# Mutating a nanobody against a bacterial ArsR-type protein

Target, an HTH arsR-type domain-containing protein: MHLITVKLEEVFQALADRTRIRIMRLLVDTGEEICLCELVDSLQELQYKLSRHLKTLRQAGLLTTIKDGRWLYHRLVTGSPTMGPLSDLIRSVPDEDDVFSGDLARFRERICLREDGRCRVGIQTSDLATGAR

Starting nanobody (the binder): QVQLVESGGGLVQAGGSLRLSCTASGYEGPFNMMAWYRQAPGKERELVAAIFYSGSTYYADSVKGRFTISRDNTKNTVSLQMDSLKPEDTAVYYCNAVDTTGGRGGLTRFWGQGTQVTVSS

Computed backbone of the complex, before any changes:
């Protein structure tokens, strides 16, 4: 992953999407490293769409990816002087129709499936996955 | 101190049924999740079924449609009804409970001693 240069216009372009704001809000609110499968179950969005959104956020320098075993964890970039103000902005977005609180509630349940803080199980909302059951 | 005690294991013929039960003592209030894991000889432990405080459930693909998990929050009891049992279900089954009182990143897990389930052909 490259975090070479972050142009502000690229950051705003990456954030101009409802689902990407939901991903960012969950990461900001929890402070967790989160697997794709956990995002699928938390946001109730299709796996392939979330995977593309994560790539977009990573290419804009907003996320890093950490591999632990066969699992990829996504987390907010730290140490950037713009990330603090950006996180405050994300935190300030109104939670219309309880979308963010719903995402968080499902994440709080989903995280119980971890063992020793690590992901162990794949997507539980099977109609949102692309693979066979 | 929290103790989980399993019961209901045993020997059964293929196609038969068993009901596992697990009761937690030494814990106030309901767990965020209660679950059954299993471990067959030479294999890694795997999550079989889980039930959350919300009532939501998880089932491994290998048991979906055959196993049913349920909980009684007033007794801190979780049960696993296992129907249409196959020899591949043979394993030690462990009760598990998860408490999230540690806040944002604090998960505490409690395990039972395990109960043997053996399914003969």
């Amino acid at each position: 992953m490259h975090l070479i240069t972050v142009k502000l216009e690229e950051v705003f372009q990456a954030l101009a999407d409802r689902t990407r704001i939901r991903i960012m809000r969950l990461l900001v609110d929890t402070g967790e490293e989160i697997c794709l499968c956990e995002l699928v179950d938390s946001l109730q969005e299709l796996q392939y769409k979330l995977s593309r959104h994560l790539k977009t956020l990573r290419q804009a320098g907003l996320l890093t990816t950490i591999k632990d075993g066969r699992w990829l964890y996504h987390r907010l970039v730290t140490g950037s002087p713009t990330m603090g103000p950006l996180s405050d902005l994300i935190r300030s977005v109104p939670d219309e129709d309880d979308v963010f609180s719903g995402d968080l509630a499902r994440f709080r349940e989903r995280i119980c499936l971890r063992e020793d803080g690590r992901c162990r199980v794949g997507i539980q909302t099977s109609d949102l996955a692309t693979g066979a059951r | 101190q929290v103790q989980l005690v399993e019961s209901g294991g045993g020997l059964v013929q293929a196609g038969g049924s068993l009901r596992l039960s697990c009761t937690a003592s030494g814990y106030e209030g309901p767990f965020n999740m209660m679950a059954w894991y299993r471990q067959a000889p030479g294999k890694e432990r795997e999550l079989v079924a889980a039930i959350f405080y919300s009532g939501s459930t998880y089932y491994a693909d290998s048991v979906k449609g055959r196993f049913t998990i349920s909980r009684d929050n007033t007794k801190n009891t979780v049960s696993l009804q296992m129907d249409s049992l196959k020899p591949e279900d043979t394993a030690v089954y462990y009760c598990n409970a998860v408490d999230t009182t540690g806040g944002r990143g604090g998960l505490t897990r409690f395990w039972g001693q395990g109960t043997q389930v053996t399914v003969s052909s």

Every structure and every effect on binding below was computed, not measured. Numbering is sequential along each chain, not by an antibody scheme.

The site combined helical target residues, notably R108 to L113, with loop residues including R114, E115, V121 and Q124. Initially, binder M33 (CDR1) and V98 (CDR3) lay against target C112, while CDR2 met target E109, L113 and Q124. Each round mutated the working design, the best found so far.

## Round 1: N32A + A50Y + T100F

With N32A + A50Y + T100F, binding was expected to decrease relative to the starting design. Binder Y50 gained packing on target L113 and Q124 and a hydrogen bond to Q124, and binder F100 covered target R108, I111 and C112. Binder A32 still only grazed target C112. The salt bridge from binder R45 to target E115 disappeared, but the contacts did not clearly explain the decline. The mutations were discarded.

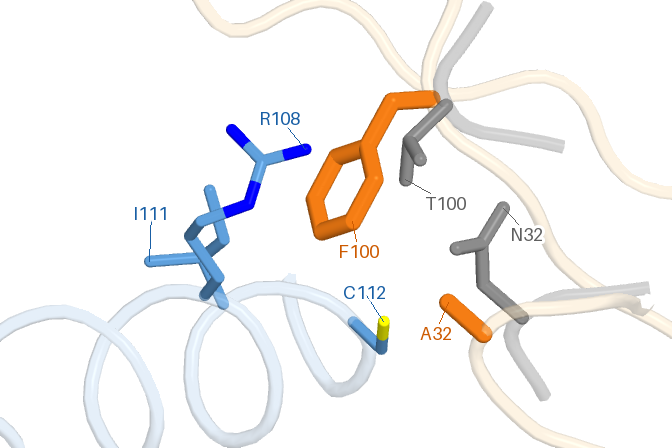
Binder T100F and N32A near target R108, I111 and C112, with old side chains gray, new ones orange and target residues blue. Throughout, dashed lines are the polar contacts of just the one model drawn; the text counts only contacts that most of the models share.

## Round 2: F52R + S56K + R104H

Modeling suggested that F52R + S56K + R104H greatly loosened binding, and no reliable pose emerged. Binder F52 had rested on target E109 and L113, S56 had brushed E109, and binder R104 had contacted target T30 and R108. Positive charge near a glutamate can look attractive, but arginine may have been a poor partner for the leucine beside it. The starting design was retained.

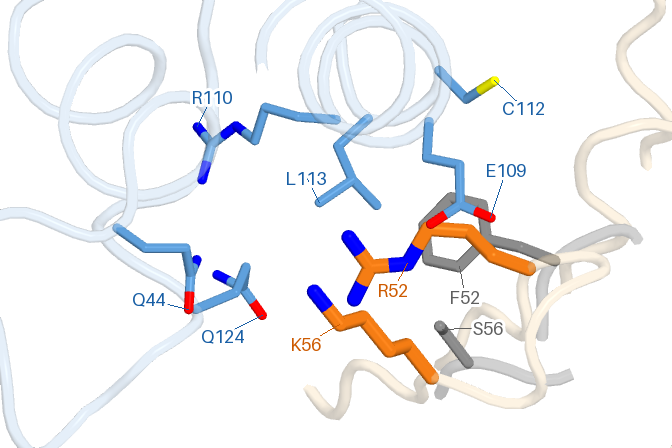
Binder F52R and S56K near target E109, L113 and Q124.

## Round 3: S54T + S56Y + Y58K + R109Y

The binder with S54T + S56Y + Y58K + R109Y was predicted to bind far less avidly, with no dependable placement. Binder S54 had hydrogen-bonded to target E109, binder Y58 had lain against target Q124, and binder R109 had bonded to the backbone of target C112 and R114. With all three replaced, no single cause could be assigned. The set was dropped.

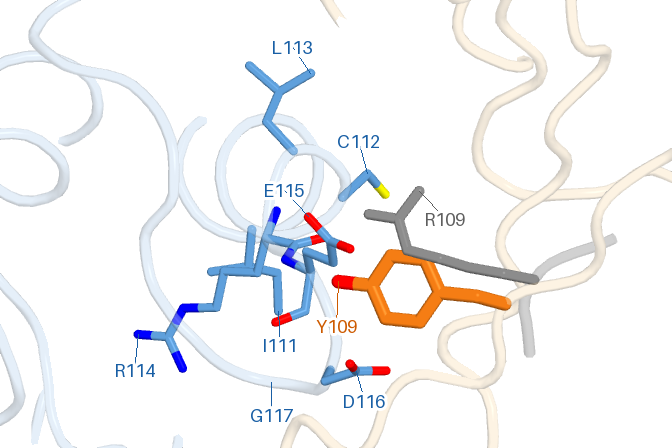
Binder R109Y beside target C112, L113 and R114.

## Round 4: N32S + F52R + S54R

Introducing N32S + F52R + S54R sharply lowered predicted binding and left the pose uncertain. Binder N32 had scarcely reached target C112. The two arginines replaced a ring and a small hydroxyl group beside target E109, where their length may have outweighed any charge attraction. None was kept.

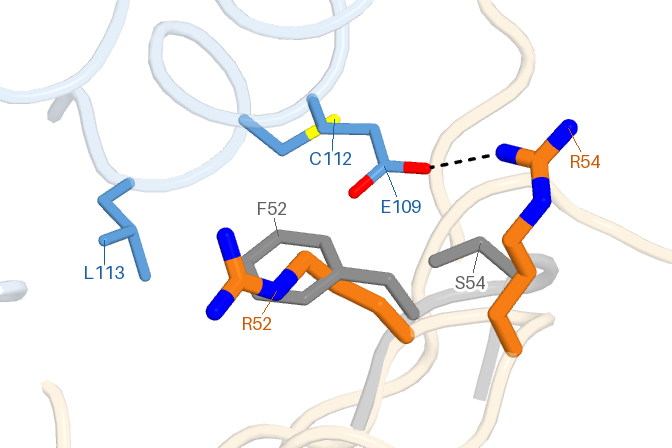
Binder F52R and S54R near target E109, C112 and L113.

## Round 5: F52N + S54G + Y58F + R104K

Predictions for F52N + S54G + Y58F + R104K indicated much poorer binding, without a credible pose. The binder mutations at 58 and 104 were conservative, but the other two removed the ring against target L113 and the hydroxyl group next to target E109. Those losses were plausible causes, though neither was isolated. The starting design stood.

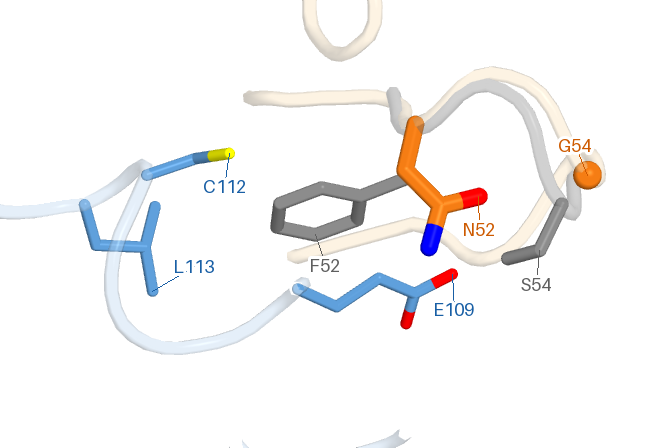
Binder F52N and S54G near target E109 and L113, with the variant laid onto the earlier pose.

## Round 6: F52M + Y58Q + T100M + R109V

With F52M + Y58Q + T100M + R109V, binding was expected to fall steeply, and the complex could not be placed reliably. Methionine kept binder position 52 nonpolar, and T100 had made little contact. However, the binder lost its ring against target Q124, and valine's side chain could not reproduce the hydrogen bonding to the target backbone. The variant was set aside.

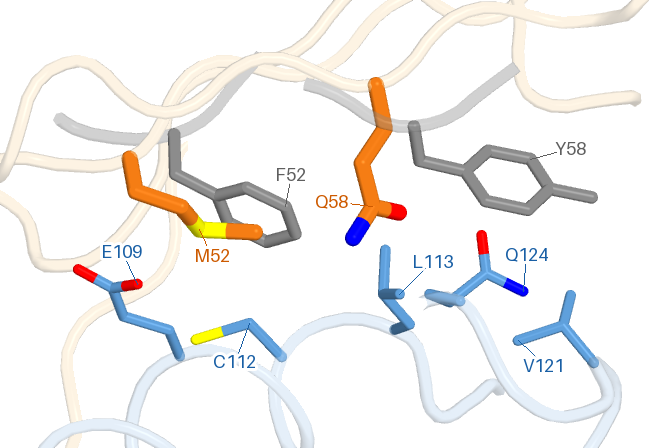
Binder F52M and Y58Q near target E109, L113, V121 and Q124.

## Round 7: N32L + Y53L + G55L + G105A

The modeled complex suggested that N32L + Y53L + G55L + G105A tightened binding. Binder L32 packed against target R108, E109 and C112, where asparagine had only grazed C112. Binder A105 settled against target E32, and binder S54 added a backbone hydrogen bond to target E109. Binder L53 and L55 made little or no contact.

Extra nonpolar surface probably helped, since even charged target side chains offer carbon stems to pack against. The binder's R45 salt bridge was lost here too, so it appeared dispensable. This became the working design.

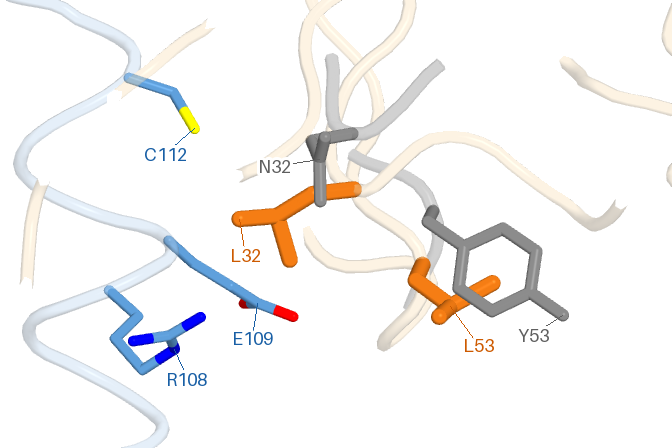
Binder N32L and Y53L near target R108, E109 and C112.

## Round 8: L32G + L53F + R104Y + R109K

The binder with L32G + L53F + R104Y + R109K was predicted to bind less avidly than the working design. Binder Y104 spread over target T30, E32, L104, F107 and R108, and binder K109 preserved the bonding to the target backbone. However, binder G32 and F53 made no steady contact, and the pose shifted. Binder F52 left target L113, Y58 left target V121, and S54 lost its backbone bond to target E109. These losses apparently outweighed the gains, and the set was dropped.

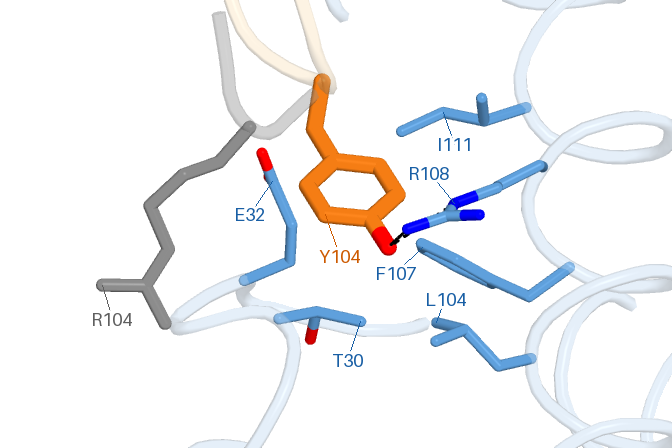
Binder R104Y among target T30, E32, L104, F107 and R108, with the old binder laid onto the new pose.

## Round 9: F52V + S54N + L107I

Introducing F52V + S54N + L107I greatly lowered predicted binding and gave no trustworthy pose. Binder S54 had held target E109 through both side chain and backbone, and binder L107 had fitted against target I111 and C112. Valine and isoleucine are nonpolar but branch close to the backbone, so shape may have mattered alongside the lost serine. The working design was unchanged.

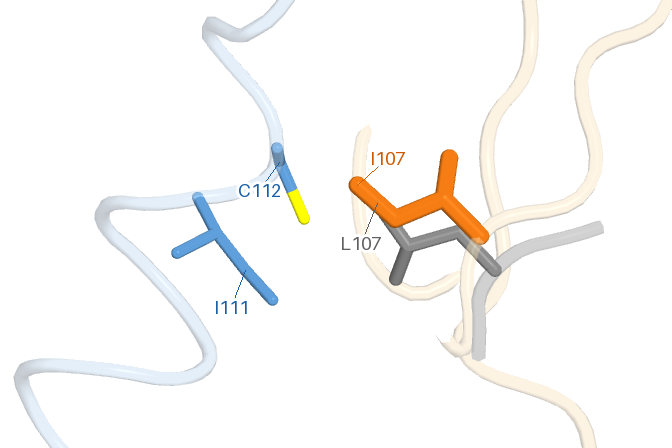
Binder L107I beside target I111 and C112.

## Round 10: F52G + T100A + A105G

Predictions for F52G + T100A + A105G indicated poorer binding. Each smaller binder residue traded packing for a glancing contact: position 52 with target E109, 100 with target R108, and 105 with target E32. Binder M33 and L53 gained contacts with target E109, evidently too little to compensate. The pose survived, so missing bulk at 52 could not alone explain the earlier collapses. The mutations were discarded.

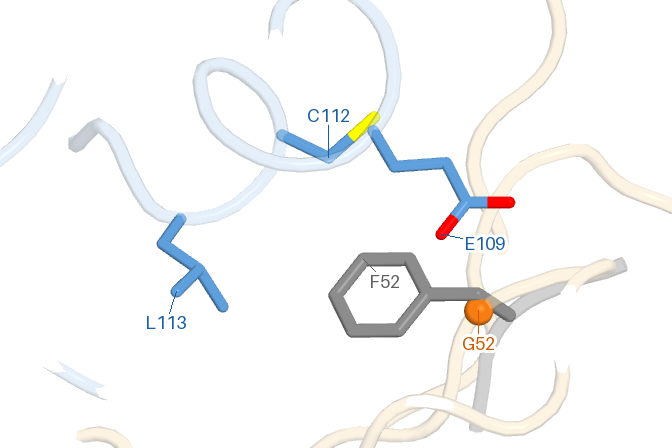
Binder F52G near target E109, C112 and L113.

## Round 11: P30V + T100N + G103S

With P30V + T100N + G103S, binding was expected to increase. Binder N100 hydrogen-bonded to target R108, where threonine had only packed; an amide oxygen is a natural acceptor for arginine. Binder V30 and S103 made no steady contact, although they may have altered loop shape. All three were carried forward.

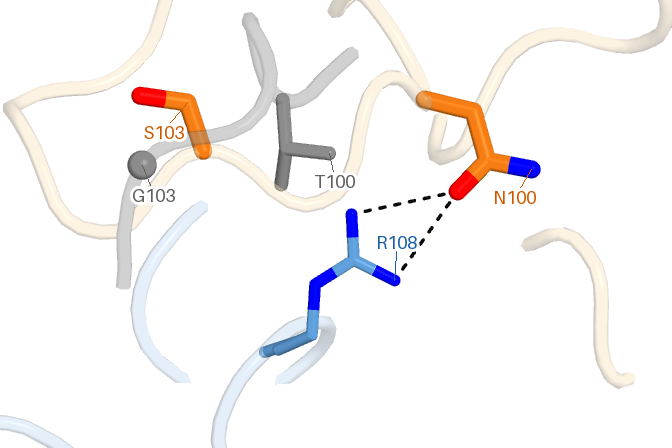
Binder T100N and G103S near target R108, with the old binder laid onto the new pose.

## Round 12: F52L + S56G + D99R + T108E

The modeled complex suggested that F52L + S56G + D99R + T108E tightened binding further. Binder L52 kept the packing on target E109 and L113, so an aromatic ring was not required. Binder G56, R99 and E108 had no steady target contacts.

Nearby, binder M33 reached target L113, and binder L53 gained packing and a backbone hydrogen bond with target E109. Binder Y58 lost its contact with target L113, and N100 its bond to target R108. Leucine may have let its neighbors seat more closely. The variant became the working design.

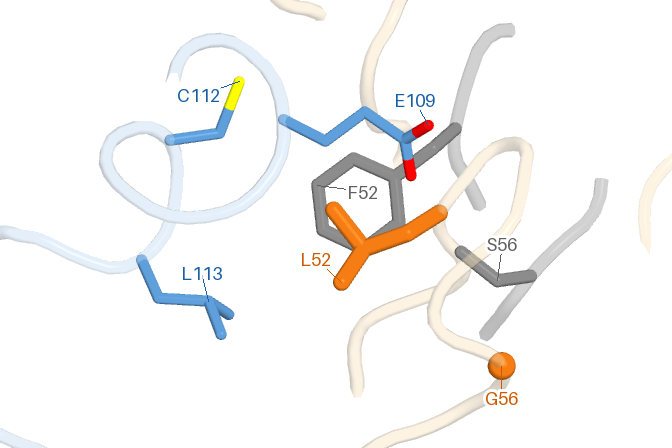
Binder F52L and S56G near target E109, C112 and L113.

## Round 13: G56P + S103R + A105M

The binder with G56P + S103R + A105M was predicted to bind more avidly. Binder P56 packed against target Q124 and T125, which glycine had not reached. Binder M105 extended alanine's contacts with target T30 and E32 to F107, R108 and I111, a partly hydrophobic patch suited to a long, flexible side chain. These gains apparently outweighed the loss of a backbone bond from binder position 103 and of packing by N100, both with target R108. All three were kept.

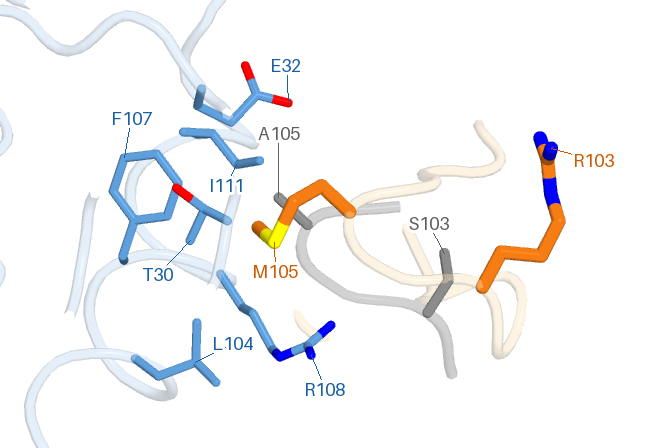
Binder A105M and S103R near target T30, E32, F107, R108 and I111.

## Round 14: M33L + P56L + Y58T

Introducing M33L + P56L + Y58T sharply lowered predicted binding and left no reliable pose. Binder M33 had covered target C112 and L113, while binder P56 and Y58 together had covered target V121, Q124 and T125. Reshaping both patches at once probably spoiled the fit. The set was rejected.

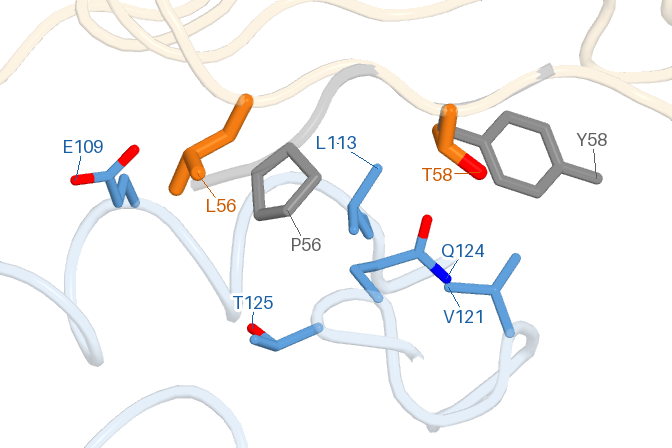
Binder Y58T and P56L near target V121, Q124 and T125, with the variant laid onto the earlier pose.

## Round 15: L53Y + S54N + R109S

Predictions for L53Y + S54N + R109S indicated far poorer binding, again without a dependable pose. Binder L53 and S54 had both hydrogen-bonded to target E109. Serine at binder position 109 was probably too short to reach the backbone of target C112 and R114. The working design was retained.

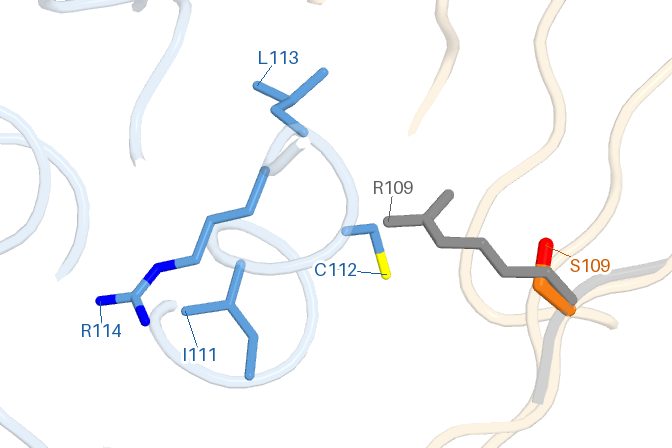
Binder R109S near target C112 and R114, with the variant laid onto the earlier pose.

## The final design

The best design came from round 13 and incorporated the mutations of rounds 7, 11 and 12. It had a confidently modeled interface and was predicted to bind far better than the start.

Final sequence: QVQLVESGGGLVQAGGSLRLSCTASGYEGVFLMMAWYRQAPGKERELVAAILLSLPTYYADSVKGRFTISRDNTKNTVSLQMDSLKPEDTAVYYCNAVRNTGRRMGLERFWGQGTQVTVSS

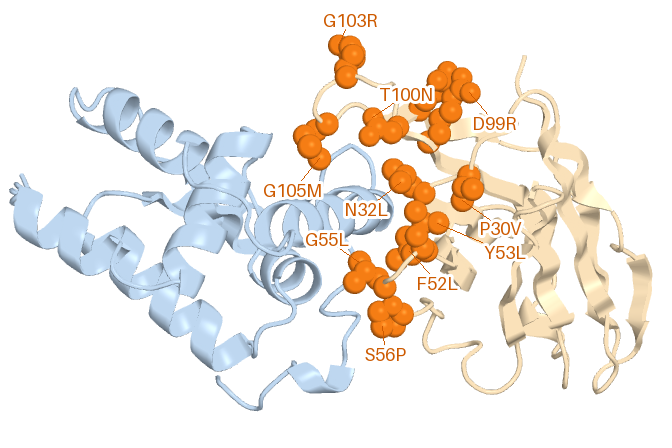
The whole final complex, with the target pale blue, the binder pale orange and side chains differing from the start as orange spheres.

## What this target wants from a binder

The predictions favored nonpolar packing around target I111, C112 and L113, supplied by binder L32, M33, L52, V98 and L107. Binder M105 extended this toward target F107, while binder P56 and Y58 covered the target loop around Q124. Binder L55, without steady contact when introduced, ended up against target D41, R106, E109 and R110.

Two polar anchors were also favored. Target E109 accepted hydrogen bonds from the backbone of binder residues 53 to 55 and from the small S54 side chain. The backbone of target C112 and R114 suited a long, positive donor at binder position 109, where lysine also made the bond.

The predictions argued against replacing binder S54 or Y58, shortening R109, or stripping side chains from 32 and 105. At 52, only phenylalanine and leucine appeared in retained designs. Because mutations always came in groups, these preferences remained inferences, and added contacts did not by themselves ensure better predicted binding.